Q: What chemical problem does this site pose?

A: The target is a two-component system response regulator from Archangiaceae, possibly just one domain of it. Its surface mixes oily and aromatic side chains with charged ones, so a binder has to cover nonpolar patches without stranding polar groups away from water. The structures here are modeled, so every effect on binding is a prediction.

Q: Here is the target: MVVEDNDEDFDMLQLAFRGASIPNPLFRCADGEETLEFLGHQGRYQEEEQAPRPGLVLLDLNLPGMDGRQVLERLKADASLRSIPVIVFSTSDNPRDVQSCYQLGVSAYLLKPVDLDRFERMVRLLKEFWLDFVVLPALPVAPLRERRWQ

And here is the starting design, a 68-residue minibinder: MPDMTKEEAKWFFKELAESAEKQGINNPFFAKLMKEALKRLGDGISDEEFYAILRAVRRDIMEYLASQ

The predicted pose of the binder on its target:
């Protein structure tokens, strides 16, 4: 799942996923309220098939209204959600933002690459290693988009 | 096993470690984990050693995530 309000940045992520030939469905939330509804199956996301539990959350701190750190605080406070790995993927290099994210328990804080080829490589390797090798085999319920049967 | 070469793994772990260092990250476990993985991926390792390193890194990440 990706939390990103900027259409251009999301389009770059989408292009990177396509360029890396990643078959995983990419779910987008544009703000913190939508994200919490998605993860909690509330509001517009009451059906689990429309908002499957993500194996990984890519979170941009630059969100309208609700600060990305507020999203992290709420995810950490909920025992059912706090086990979902969160990677902050932001243009901010502010040490205060980085420190506060790690204090809130993010798995990693990454600067957004500006180079599309480098970004594509990063996204592919995140999928191959972090998602498919580390996270998905450990989950009791795999993401539905990758299952062949139930 | 992930579909990544030894060179891609070195690049990936280096990028994660350098991002952590450039931003002054105060999470020593993750930065240390990535740096140790990069050291183990040194030149001339066998494919068997490469896969053993990837499995060890996975185990360490999973233990870290479970401790949160």
């Amino acid at each position: 799942m990706v939390v990103e309000d900027n259409d251009e940045d999301f389009d770059m992520l989408q292009l990177a996923f396509r360029g890396a030939s990643i078959p995983n469905p990419l779910f987008r939330c544009a703000d913190g309220e939508e994200t919490l509804e998605f993860l909690g199956h509330q509001g517009r996301y009451q059906e689990e098939e429309q908002a499957p539990r993500p194996g990984l959350v890519l979170l941009d701190l630059n969100l309208p209204g609700m600060d990305g750190r507020q999203v992290l605080e709420r995810l950490k406070a909920d025992a059912s959600l706090r086990s979902i790995p969160v990677i902050v993927f932001s243009t901010s290099d502010n040490p205060r933002d980085v420190q506060s994210c790690y204090q809130l328990g993010v798995s990693a804080y990454l600067l957004k690459p500006v180079d599309l080829d480098r970004f594509e490589r990063m996204v592919r390797l995140l999928k191959e290693f972090w998602l498919d090798f580390v996270v998905l085999p450990a989950l009791p319920v795999a993401p539905l988009r990758e299952r062949r049967w139930q | 096993m992930p579909d990544m070469t030894k060179e891609e793994a070195k690049w990936f772990f280096k990028e994660l470690a350098e991002s952590a260092e450039k931003q002054g990250i105060n999470n020593p476990f993750f930065a240390k984990l990535m740096k140790e993985a990069l050291k183990r991926l040194g030149d001339g390792i066998s494919d068997e050693e490469f896969y053993a390193i990837l499995r060890a890194v996975r185990r360490d990440i999973m233990e870290y995530l479970a401790s949160q």

Trial 1 changes the binder's W to Q at position 11 and R to L at 58. Is predicted binding better, or not?

A: In helix 1, W11 lies against target R118, R121, M122 and L125; in helix 3, R58 meets target F133 and V134. Predicted binding is far worse, with no reliable pose. Losing the broad indole may matter, but neither replacement is tested alone.

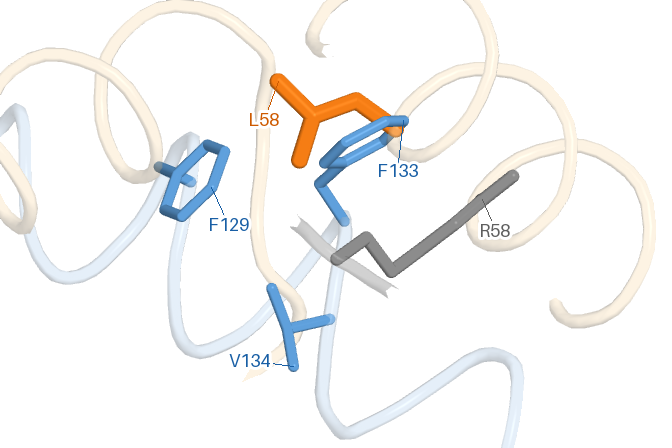
R to L at 58, overlaid on the earlier pose, with the old side chain gray, the new orange, and target F129, F133 and V134 blue. These views use one predicted model apiece and draw its polar contacts as dashes; a bond that most other predictions lack is treated as absent in the text.

Q: Any predicted penalty from trial 2, W to I at 11 and N to W at 27?

A: W11 covers the target patch around M122, and loop residue N27 touches target Y102. Yes, a large one, and the binder's placement is uncertain. Isoleucine may be too small to stand in for tryptophan, or the loop may not accommodate a big ring.

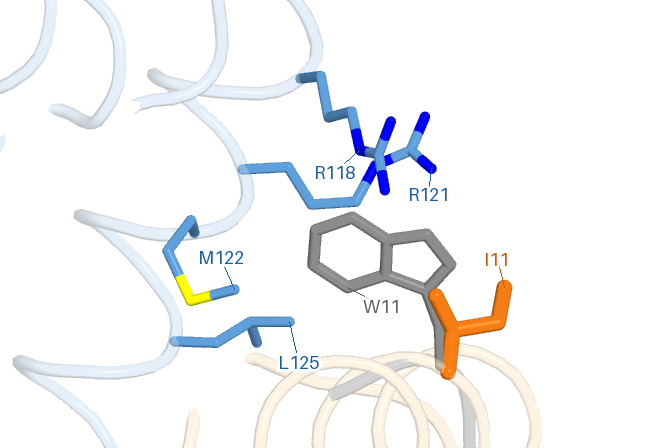
W to I at 11, overlaid near target R118, R121, M122 and L125.

Q: Consider trial 3: M to L at 4, E to Y at 15 and R to W at 58. Does it raise, lower or preserve modeled binding?

A: M4, in the opening loop, touches target L125 and F129, E15 pairs with target R118, and R58 rests on target F133 and V134. It lowers modeled binding sharply. No dependable pose emerges, so the lost salt bridge is only a suspect.

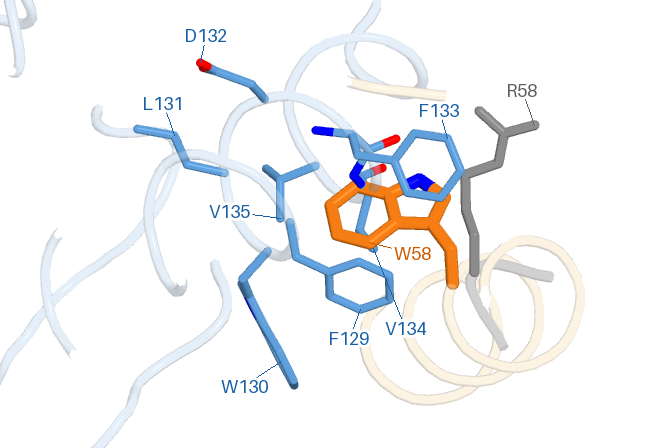
R to W at 58, overlaid near target F129, F133 and V134.

Q: Trial 4 has L to Y at 16, N to Y at 26 and N to V at 27. Where does it stand against the working design, the best so far?

A: L16 in helix 1 grazes target L110, while the loop asparagines meet target Q99 and Y102. It is predicted far behind, with no clear pose to explain why. The start remains the working design.

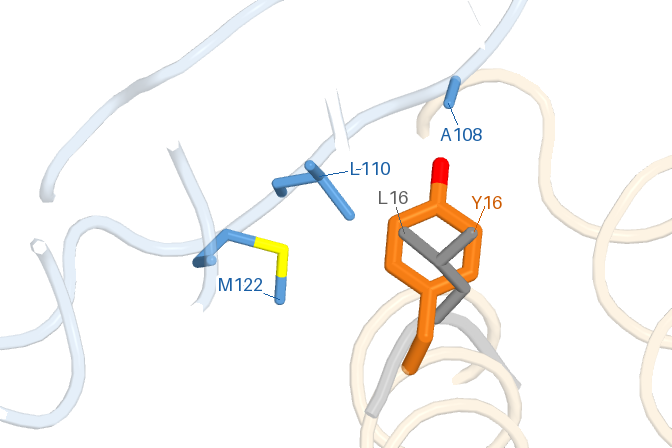
L to Y at 16, overlaid near target A108, L110 and M122.

Q: If the binder carried F to T at 30, as in trial 5, would predicted binding strengthen?

A: F30, in helix 2, sits against target A108 and W130. Yes, it is predicted to strengthen, and T30 joins the working design. Threonine still touches W130 and adds a hydrogen bond to the target's S107 backbone. That bond may help, as may new packing elsewhere, including binder L16 against W130.

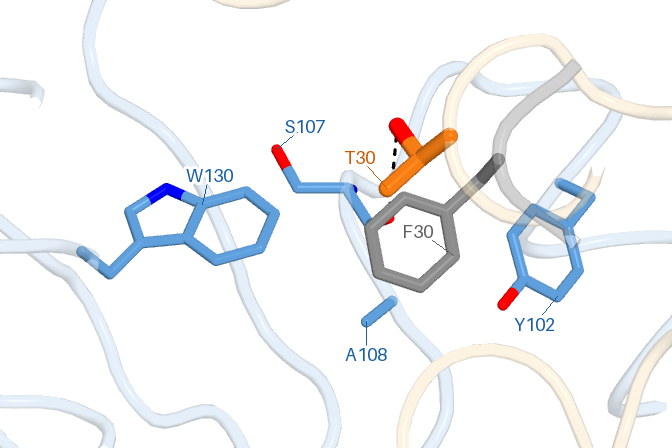
F to T at 30, with target Y102, S107, A108 and W130.

Q: Is computed binding better after trial 6, E to Q at 15 and P to A at 28?

A: E15 now contacts target M122, and loop residue P28 target Y102. No, it computes as far worse, without a settled pose. The acid's charge or proline's stiffening of the loop could be what is missed.

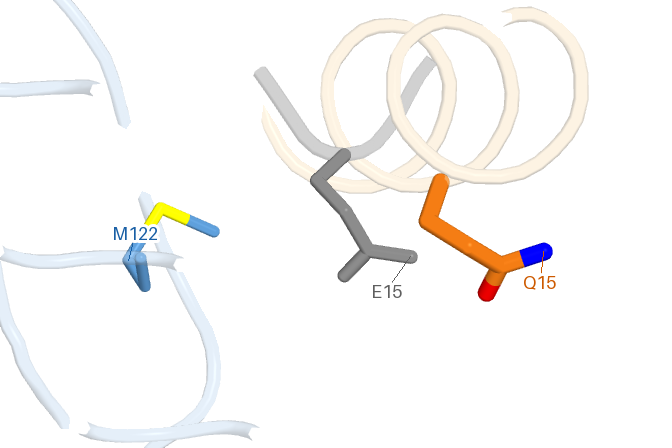
E to Q at 15, overlaid near target M122.

Q: Any modeled penalty from trial 7: M to Y at 34, M to R at 62 and L to Y at 65?

A: M34 in helix 2 touches target W130; M62 and L65 in helix 3 touch target A138 and P85. None; the model shows a bonus, and all three carry forward. Y34 and R62 hydrogen-bond to the target backbone at S107 and V134, respectively. Y65 bonds to S107 too and lies against target S83 and L136. These polar anchors plausibly help, though the credit cannot be divided.

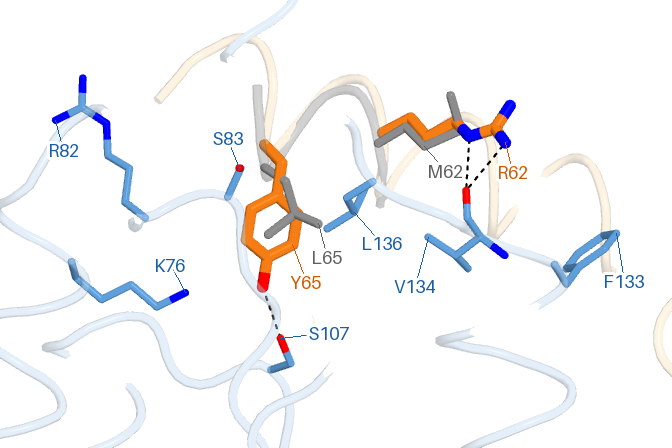
L to Y at 65 and M to R at 62, with target S83, S107, V134 and L136.

Q: Consider trial 8: M to V at 1, W to E at 11 and F to I at 12. Does predicted binding rise, fall or hold?

A: M1 touches target F133, W11 covers target R121, M122 and L125, and F12 nestles against target L125, L126 and F129. It falls steeply in the prediction, leaving no trustworthy pose. Removing two neighboring rings probably strips away much of helix 1's nonpolar face.

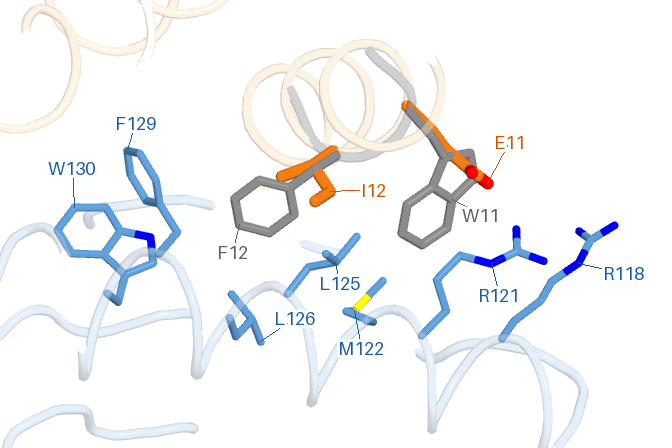
F to I at 12 and W to E at 11, overlaid near target M122, L125, L126 and F129.

Q: Where does trial 9, F to Y at 12 and Q to F at 68, stand against the working design?

A: F12 occupies that same oily patch, and terminal Q68 just brushes target R82. It is predicted far behind, its placement unresolved. A hydroxyl could be costly to bury among leucines, but F68 may contribute too.

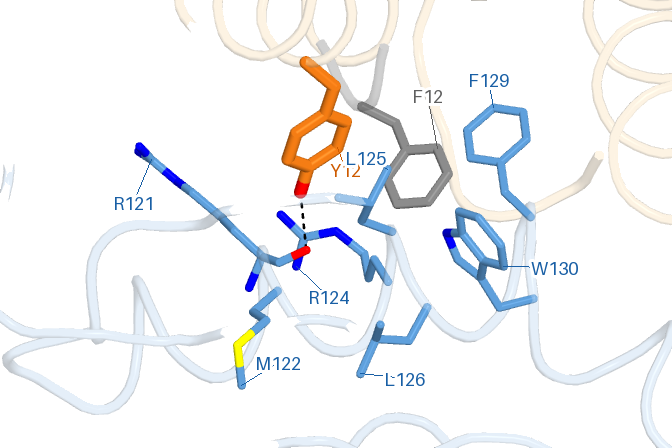
F to Y at 12, with target L125, L126 and F129.

Q: Would modeled binding strengthen with trial 10's F to Y at 12, E to L at 15 and I to N at 25?

A: F12 sits as before, E15 skims target L110 and M122, and loop residue I25 covers target V98, Q99 and Y102. No, it is expected to weaken greatly, with no convincing pose. Y12 is again a suspect, alongside the lost charge at 15 and lost nonpolar packing at 25.

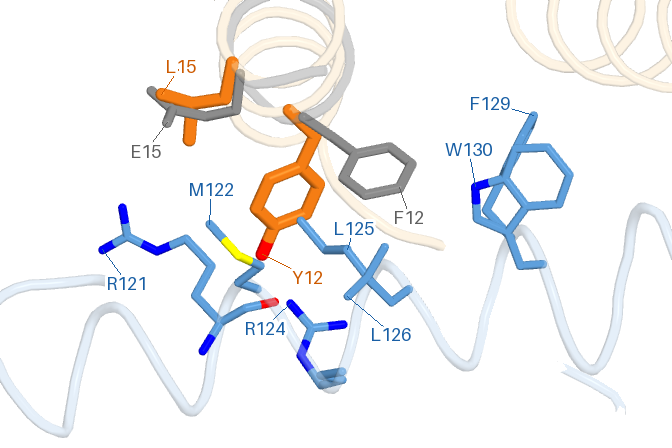
F to Y at 12 and E to L at 15, overlaid near target M122, L125 and F129.

Q: Is predicted binding better after trial 11, T to F at 30 and Y to F at 65?

A: T30 and Y65 both hydrogen-bond to target S107, and Y65 also touches target S83 and L136. Better, yes, by prediction, and both enter the working design. F30 lies against target S107 and W130, while F65 contacts target R82, S83, P85 and L136. Broader packing seems to outweigh the lost bonds. With binder Y34 now bonding to the S107 backbone, threonine's earlier advantage may be redundant, although F30 is not isolated here.

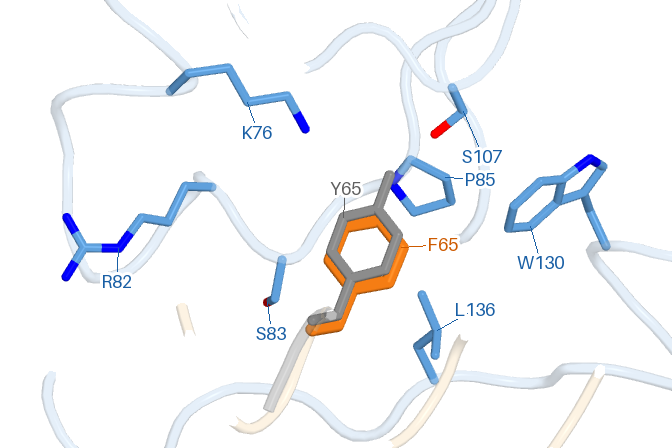
Y to F at 65, with target R82, S83, P85 and L136.

Q: Any computed penalty from trial 12, L to Y at 16 alone?

A: L16 now fits against target A108 and L110, with a backbone hydrogen bond to target Y102. Yes, a large computed penalty. Tyrosine keeps that packing, reaches target L126 and bonds to target W130, while the Y102 bond and binder S19's contact with target V98 disappear. The contacts hardly explain so large a drop; crowding is one possibility.

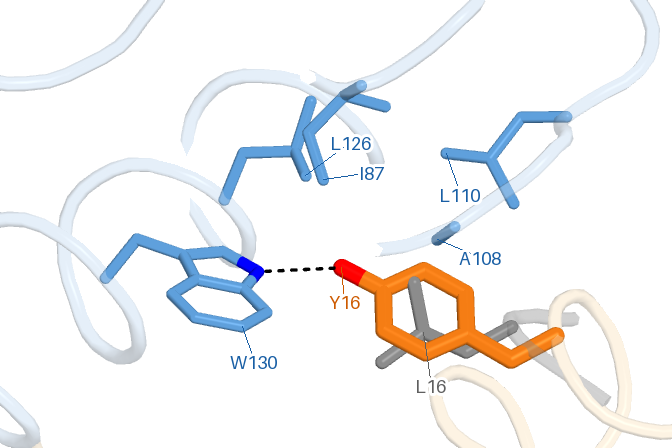
L to Y at 16, with target A108, L110, L126 and W130.

Q: Consider trial 13: E to W at 8, F to H at 30 and R to V at 55. Does it raise, lower or preserve predicted binding?

A: E8 in helix 1 forms a salt bridge with target R124, F30 meets target S107 and W130, and R55 in helix 3 grazes target F133. It lowers predicted binding greatly, and no firm pose remains. Losing the charge pair or making position 30's ring polar might be responsible.

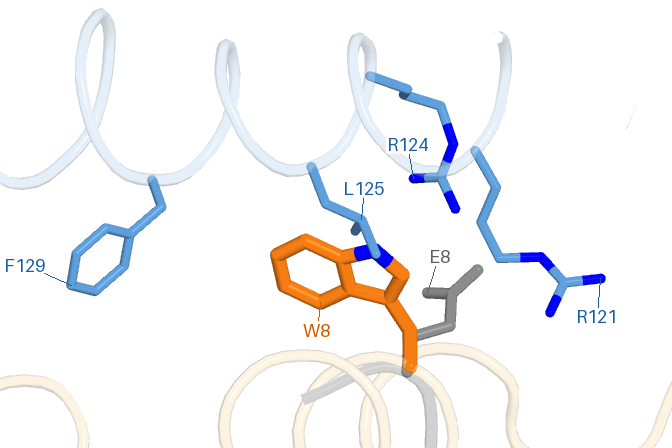
E to W at 8, overlaid near target R121, R124 and L125.

Q: Trial 14 combines L to Y at 16, S to D at 19 and Y to W at 64. Where does it stand?

A: L16 rests on target A108 and L110, nearby S19 bonds to the target's Y109 backbone, and Y64 in helix 3 brushes target G105. It is modeled far behind the working design. Y16 again bonds to target W130 and W64 settles on G105, but D19 loses the backbone bond. Tyrosine at 16 could suffice to explain the drop, given trial 12.

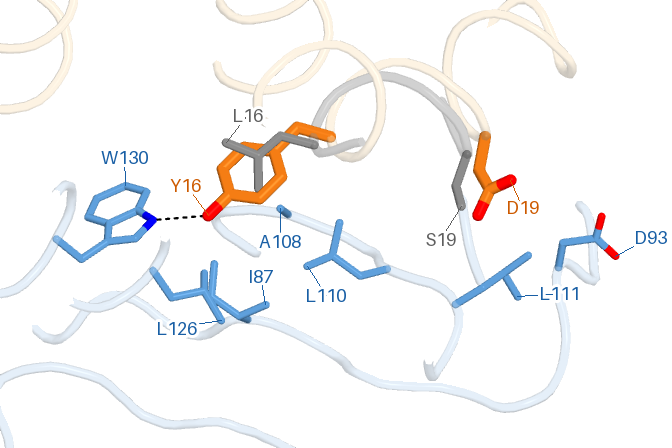
L to Y at 16 and S to D at 19, with target D93, A108, L110 and W130.

Q: If the binder carried trial 15's E to D at 8, L to H at 16 and F to L at 65, would predicted binding strengthen?

A: E8 pairs with target R124, L16 meets target A108 and L110, and F65 covers the target loops around P85. No, it is predicted to weaken. D8 pairs with target R121 and R124, and H16 bonds to target W130 but loses the Y102 bond. L65 scarcely reaches its patch, which may outweigh the added polar contacts.

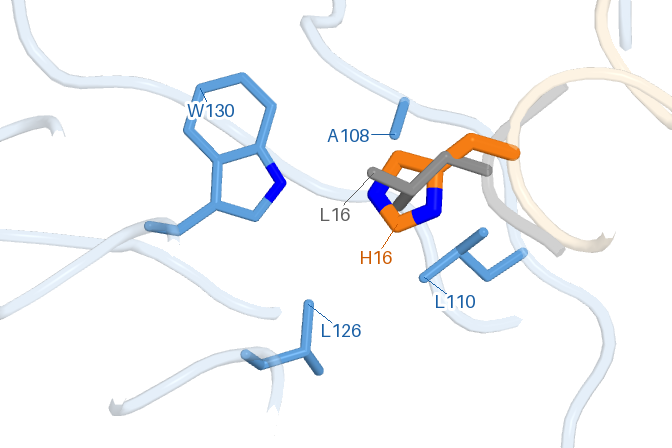
L to H at 16, with target A108, L110, L126 and W130.

Q: Is modeled binding better after trial 16, R to I at 55?

A: R55 only skims target F133. Not better; the prediction is about unchanged, and R55 stays. Isoleucine makes equally little contact, suggesting a peripheral position.

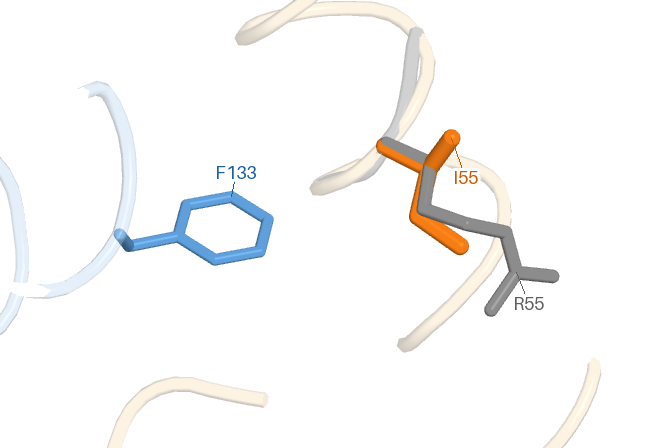
R to I at 55, with target F133.

Q: Any predicted penalty from trial 17, F to I at 65?

A: F65 spans target R82, S83, P85 and L136. Yes, a predicted penalty, so F65 stays. Isoleucine retains only S83, and binder Q68 loses its contact with R82. A shorter, branched side chain apparently cannot cover what the flat ring does.

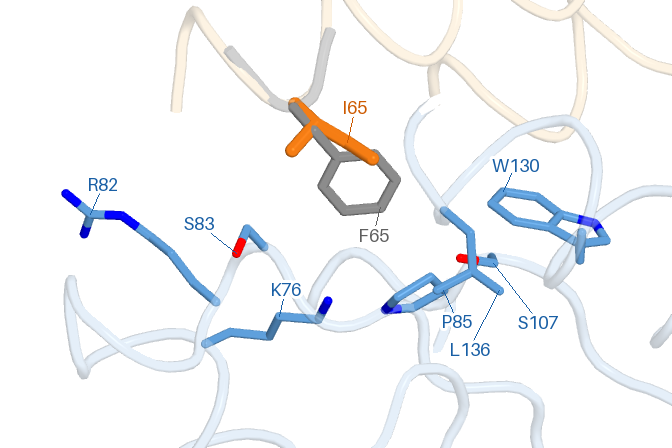
F to I at 65, with target R82, S83, P85 and L136.

Q: Which design ranks highest overall?

A: Trial 11's, predicted to bind far better than the start. It differs by M to Y at 34, M to R at 62 and L to F at 65, and reads: MPDMTKEEAKWFFKELAESAEKQGINNPFFAKLYKEALKRLGDGISDEEFYAILRAVRRDIREYFASQ

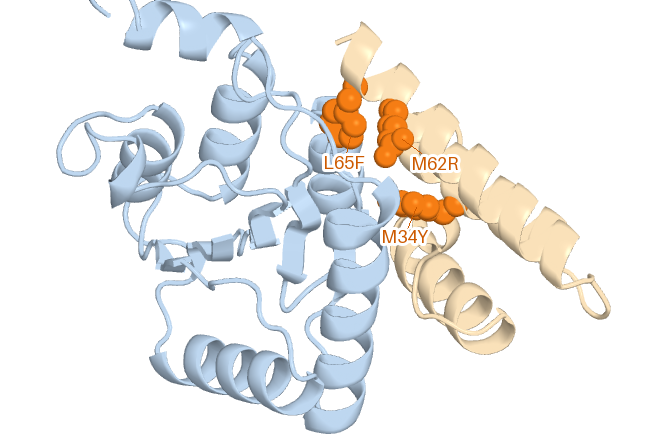
The final complex, target pale blue and binder pale orange, with side chains that differ from the start as orange spheres.

Q: What does this target want from a binder?

A: The predictions favor an aromatic core: binder W11 and F12 against target M122 and L125, F13 and nonpolar V57 and I61 around target F129, and F65 across the target loops near P85. Leucine suits binder position 16, beside target A108 and L110. Around that core, they favor a design with acids at 8 and 15 facing target R124 and R118, and with S19, Y34 and R62 hydrogen-bonding to the target backbone. Position 30 accepts threonine or phenylalanine, apparently depending on its neighbors.

They disfavor tyrosine at 16, despite its extra contacts, and smaller aliphatic side chains at 65. Replacing binder E8, W11, F12 or E15 also looks risky, though that evidence comes entirely from combined replacements.